Designing a minibinder against a bacterial response regulatory domain

How can a binder cover a greasy patch bordered by negative charge? On this bacterial response regulatory domain-containing protein, a helix displays hydrophobic side chains among acidic ones, and a nearby loop offers nonpolar surface beside polar backbone groups.

Target sequence: MGQSKPIRPIAIVVEDDDIQREMLALMLEERNFDVLQCEDAETATLALKMRHPSLIITDINLVGKMDGVDLAYYAQQQSSNVRIIVISGHPLPRPLPPGAKFFTKPVYPAALLGEAAQ

Starting minibinder, 82 residues: DLLRVVKAAEKKAEANKDNPLLSFQKNVAKTYGKEVGDSDKAGADKLRKLFEYAAEQYGSSEKQRKDTLALTDKVFKAAAAQ

The binder's second and third helices face the target's hydrophobic I19, M23, L26 and M27, its acidic D18, E22 and E29, and its loop from P106 to Y108. Each step mutates the reference, meaning the best design so far. Nothing here is measured: the complexes are predicted, and effects on binding are computed from their interfaces.

1. Problem: What does Y32M do in the binder's second helix? Solution: Predicted binding is far weaker, and the start remains the reference. Y32 rests against the target's L26, whereas the methionine variant cannot be placed reliably on the target. A flexible chain may be a poor substitute for the broad, rigid ring.

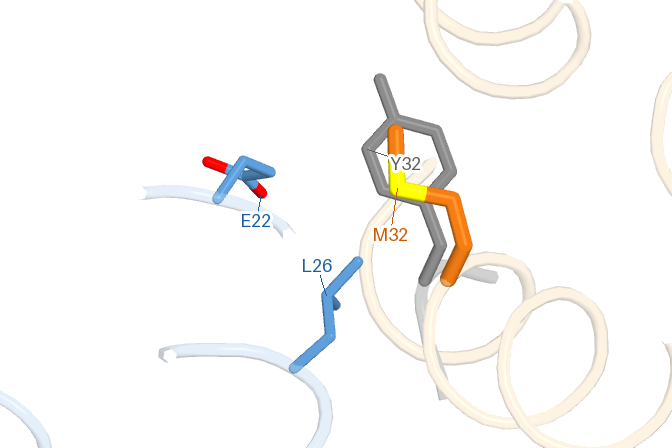
Y32M beside target E22 and L26, with the old side chain in gray, the new one in orange and target residues in blue. Each close-up shows one of several predicted models, with close polar atoms joined by dashes; the description keeps to bonds found in a majority of the models.

2. Problem: How does L71A, in the fourth helix, fare? Solution: It ranks far higher and becomes the reference. Neither leucine nor alanine here makes lasting contact with the target, and binder Y58 even loses its hydrogen bond to the backbone of target V107. The contacts do not explain the gain, which might arise from how the binder's own helices fit together.

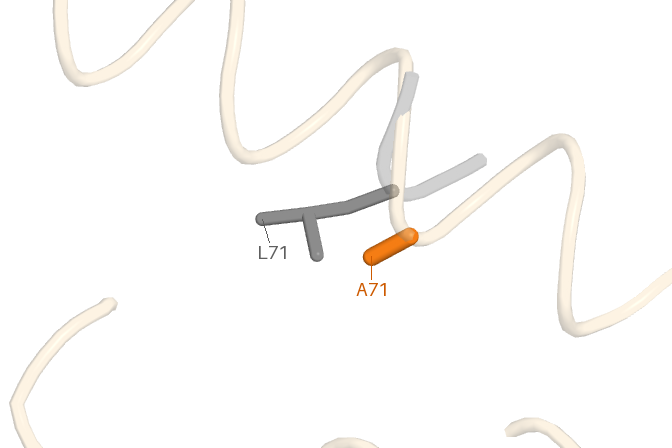
L71A, with no target residue near enough to be drawn.

3. Problem: What follows from A54I in the third helix? Solution: Predicted binding is stronger, so the mutation joins L71A in the reference. Alanine only grazes the target's M23, while isoleucine packs against it, probably filling spare hydrophobic space. Binder Y58 also regains its hydrogen bond to target V107 and trades contact with P109 for P106.

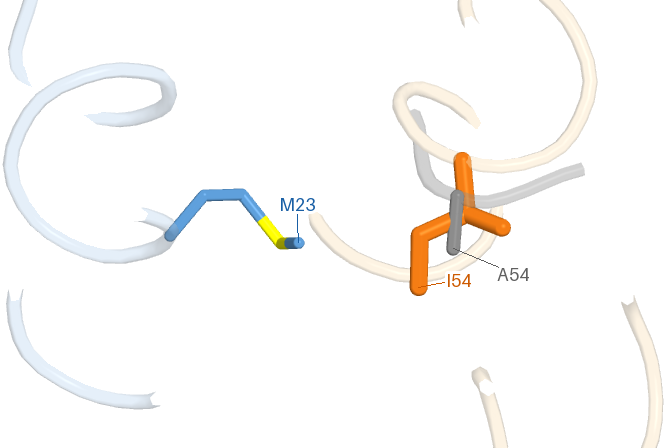
A54I next to target M23.

4. Problem: What happens when E35R reverses a charge in the second helix? Solution: The design ranks far lower and is set aside. E35 lies close to the target's E29, a like charge, so arginine might seem a natural fit. Yet the binder adopts a different pose, in which R35 forms salt bridges with target D18 and E22 and touches I19. These attractive pairs apparently do not make up for the rearrangement.

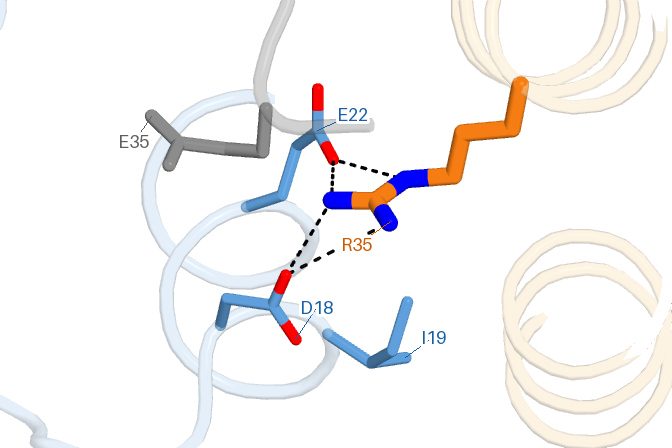
E35R with target D18, I19 and E22, the old binder laid onto the new pose.

5. Problem: How does the design respond to A8E in the first helix? Solution: Predicted binding is much weaker, and A8 stays. The alanine has no consistent contact with the target, yet the variant finds no dependable pose. Interface contacts offer no explanation, though a larger, charged side chain could disturb the binder's fold.

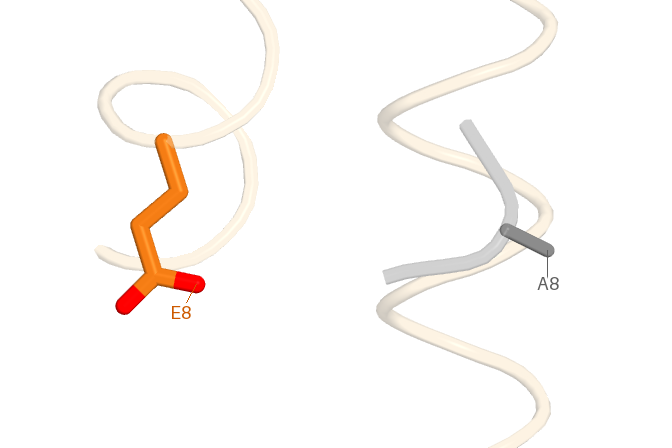
A8E laid onto the earlier design's pose, with no target residue close enough to show.

6. Problem: What is the effect of Y32D in the second helix? Solution: It ranks far below the reference and is dropped. Y32 now touches both E22 and L26 of the target, and with aspartate the binder's placement becomes uncertain. Charge repulsion from E22 may contribute, but neutral methionine also fares badly, so loss of the ring is the likelier common cause.

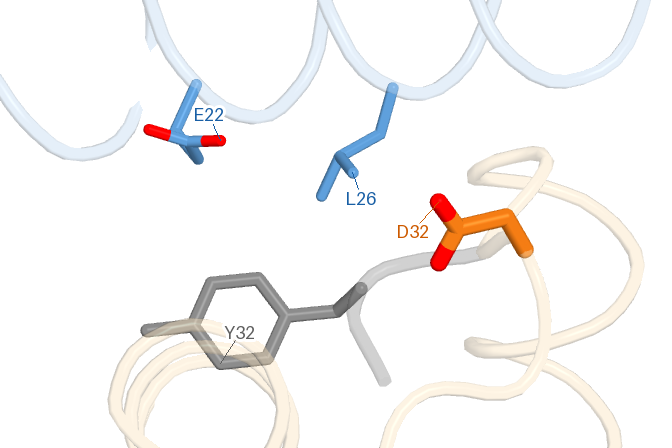
Y32D laid onto the earlier design's pose, near target E22 and L26.

7. Problem: Where does T31L, also in the second helix, rank? Solution: Far lower, so threonine is retained. T31 lies against target L26 and E29, where hydrophobic surface meets acidic surface, and the leucine variant yields no convincing complex. This boundary may suit a compact, partly polar residue better than a larger greasy one.

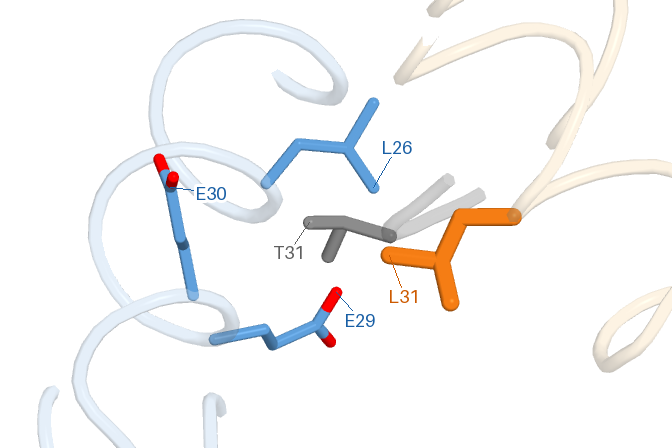
T31L laid onto the earlier design's pose, with target L26, E29 and E30.

8. Problem: What does I54G do to the third helix and its fit? Solution: Predicted binding is far weaker, and the reference keeps I54. Glycine removes the side chain that meets target M23, and no reliable pose remains. It may also loosen the helix. The order of isoleucine over alanine, with glycine far below isoleucine, fits a need for hydrophobic bulk here.

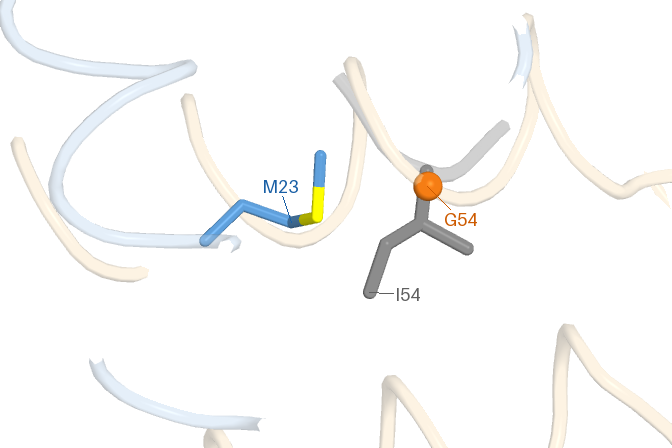
I54G beside target M23.

9. Problem: What comes of pairing E35K in the second helix with Y58M in the third? Solution: The pair ranks much lower, and neither mutation is kept. In the reference, E35 adjoins target E29, while Y58 lies along target P106, V107 and Y108 and hydrogen bonds to the V107 backbone. The variant has no well-defined position on the target. Either the charge reversal or the loss of tyrosine could be responsible, or both.

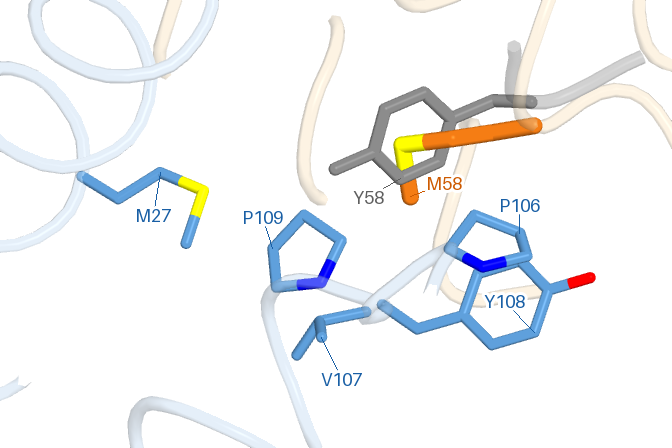
Y58M with target M27, P106, V107, Y108 and P109.

10. Problem: How does E35R fare together with G59S, in the loop after the third helix? Solution: Predicted binding is stronger, and both mutations enter the reference. R35 forms salt bridges with target E22 and E29, replacing a like-charge encounter, although binder Y32 loses touch with target E22 and binder K46 with target I19. Position 59 makes no steady target contact before or after. Still, G59S is the only difference from step 4, so it matters when arginine is present, perhaps by restraining the loop and preserving the pose. Its effect alone is untested.

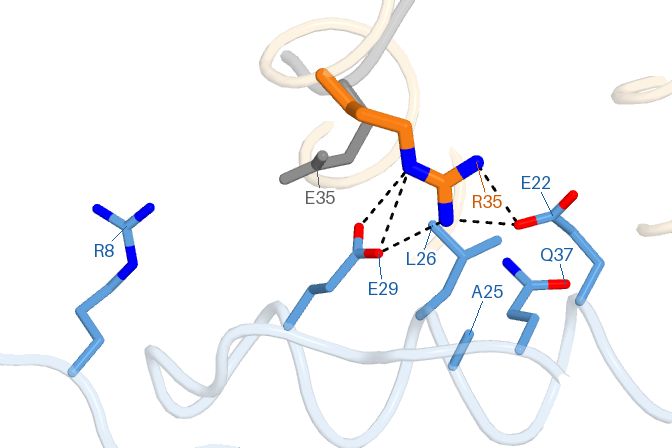
E35R among target R8, E22, A25, L26, E29 and Q37.

11. Problem: What does K46S change in the third helix? Solution: The design ranks lower, so lysine stays. K46 forms salt bridges with target D18 and E22, while serine makes no lasting contact. A new contact between binder N27 and target E30 does not compensate, suggesting that this acidic edge favors a long, positive side chain.

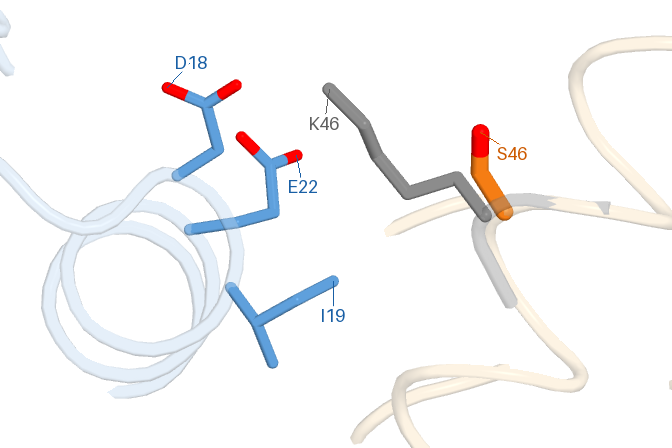
K46S near target D18, I19 and E22.

12. Problem: What results from T31Y in the second helix plus Q57L in the third? Solution: Far weaker predicted binding leaves the reference unchanged. Y31 keeps threonine's contacts with target E29 and E30 but loses L26, while binder Y32 picks up target E22. Residue 57 only brushes target P106 as either glutamine or leucine. Excess bulk at 31 would agree with step 7, but the two mutations are not tested separately.

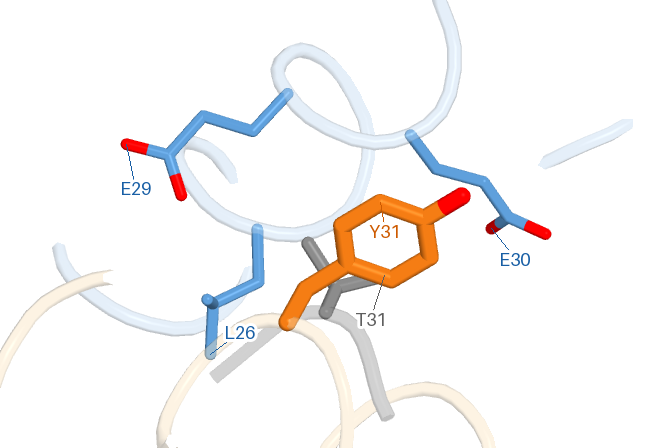
T31Y with target L26, E29 and E30.

13. Problem: How does R35H, in the second helix, compare with the reference? Solution: It ranks far lower and is discarded. R35 reaches both E22 and E29 on the target, whereas the histidine variant settles into no trustworthy pose. Histidine is shorter and mostly uncharged at neutral pH, so it probably cannot sustain those salt bridges.

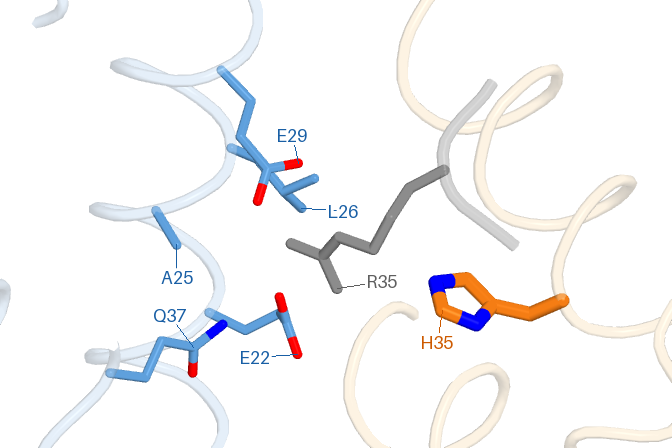
R35H laid onto the earlier design's pose, with target E22, A25, L26, E29 and Q37.

14. Problem: What happens when Y58F removes a hydroxyl from the third helix? Solution: Predicted binding is weaker, and tyrosine is kept. Phenylalanine still lies against target P106, V107 and Y108 but cannot hydrogen bond to the V107 backbone. Binder V28 and T31 also lose contact with target M23 and E30, respectively. The hydroxyl probably helps position the binder, though step 2 shows that a design can rise despite losing this bond.

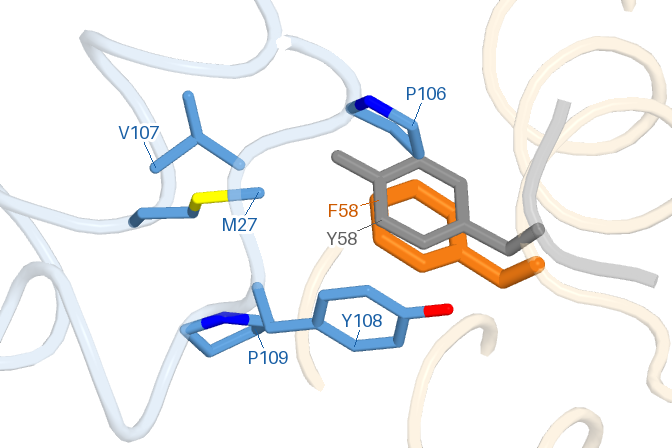
Y58F beside target M27, P106, V107, Y108 and P109.

15. Problem: What happens when F24Y adds a hydroxyl to the second helix? Solution: The variant ranks lower and is not carried forward. F24 nestles against target M23, M27 and P109, and tyrosine loses M27. The binder's V28 and T31 lose the same contacts as in step 14, while its Y32 gains target E22 and its L50 gains target L26. A polar tip seems to sit poorly in this hydrophobic spot.

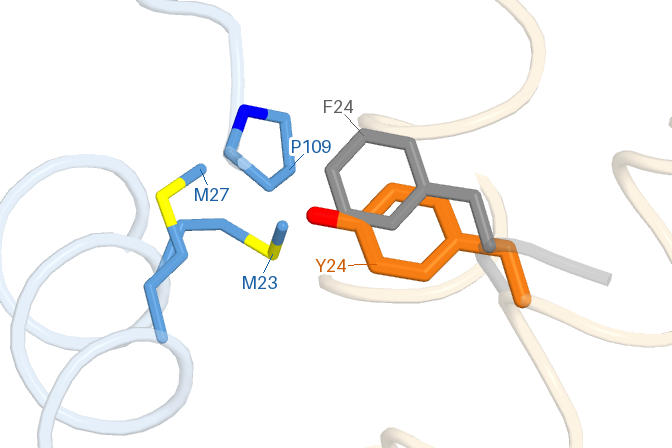
F24Y with target M23, M27 and P109.

16. Problem: How do T31D and Y32N act together in the second helix? Solution: Predicted binding is much weaker, so the reference stands. T31 and Y32 both cover target L26, with T31 also meeting E29 and E30, and the double mutant cannot be placed with confidence. Acid beside acid and the missing ring are both plausible causes, which this step cannot separate.

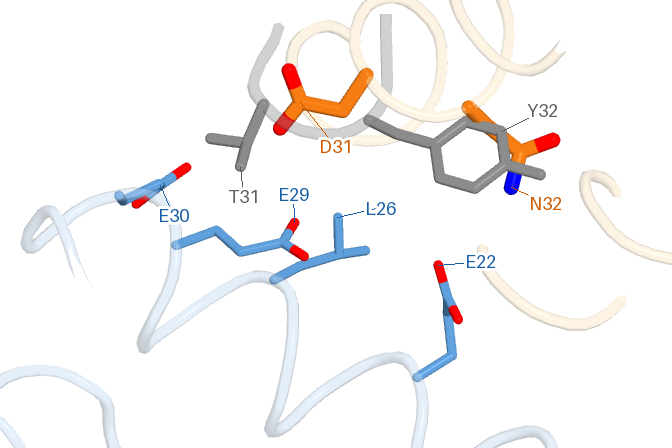
T31D and Y32N laid onto the earlier design's pose, near target E22, L26, E29 and E30.

17. Problem: What does K49W do in the third helix? Solution: It ranks lower, and K49 remains. Both lysine and tryptophan lean on target I19, so the contacts do not account for the drop. Lysine's carbon chain may already supply enough nonpolar surface, with a charge better suited to the acidic surroundings.

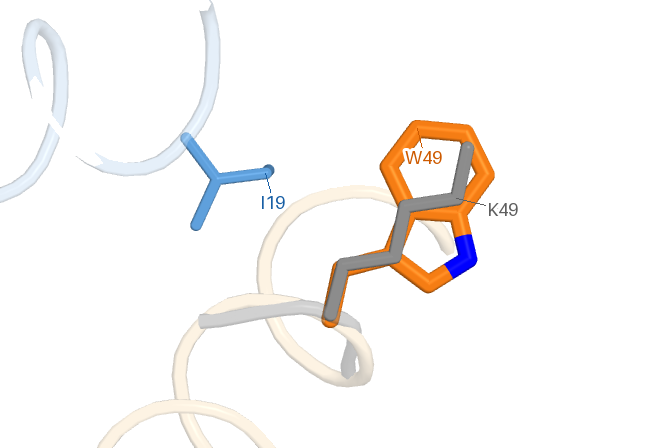
K49W next to target I19.

The best design overall is the reference from step 10, which carries E35R, A54I, G59S and L71A. It ranks far higher than the start, and its interface is predicted with confidence.

Final sequence: DLLRVVKAAEKKAEANKDNPLLSFQKNVAKTYGKRVGDSDKAGADKLRKLFEYIAEQYSSSEKQRKDTLAATDKVFKAAAAQ

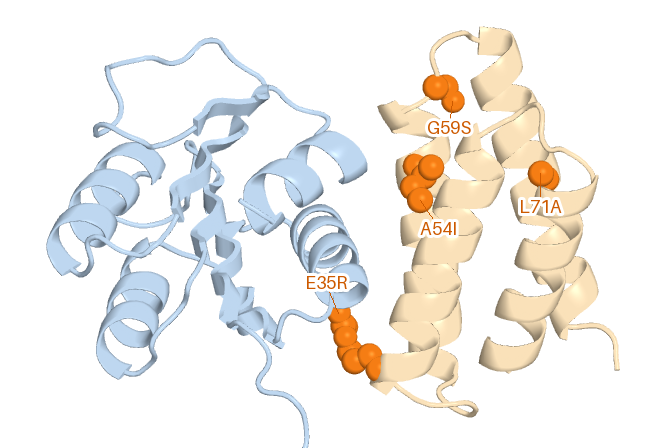
The whole final complex, with the target in pale blue, the binder in pale orange and side chains that differ from the start as orange spheres.

What does this target want from a binder? The predictions favor a hydrophobic center, with binder F24, V28, L50, Y53 and I54 gathered around target M23, and the ring of Y32 and a compact T31 over target L26. Binder Y58 suits the target's loop, offering both a ring and a hydrogen bond to the backbone. Along the acidic border, long positive side chains are favored: binder K46 for target D18 and E22, and binder R35 for target E22 and E29, provided S59 accompanies it. Away from the interface, alanine is preferred to leucine at 71 and to glutamate at 8.

The predictions disfavor losing the ring at binder position 32, adding bulk at 31 or 49, placing a hydroxyl at 24 or removing it at 58, putting glycine at 54, and replacing R35 or K46 with shorter, largely neutral residues.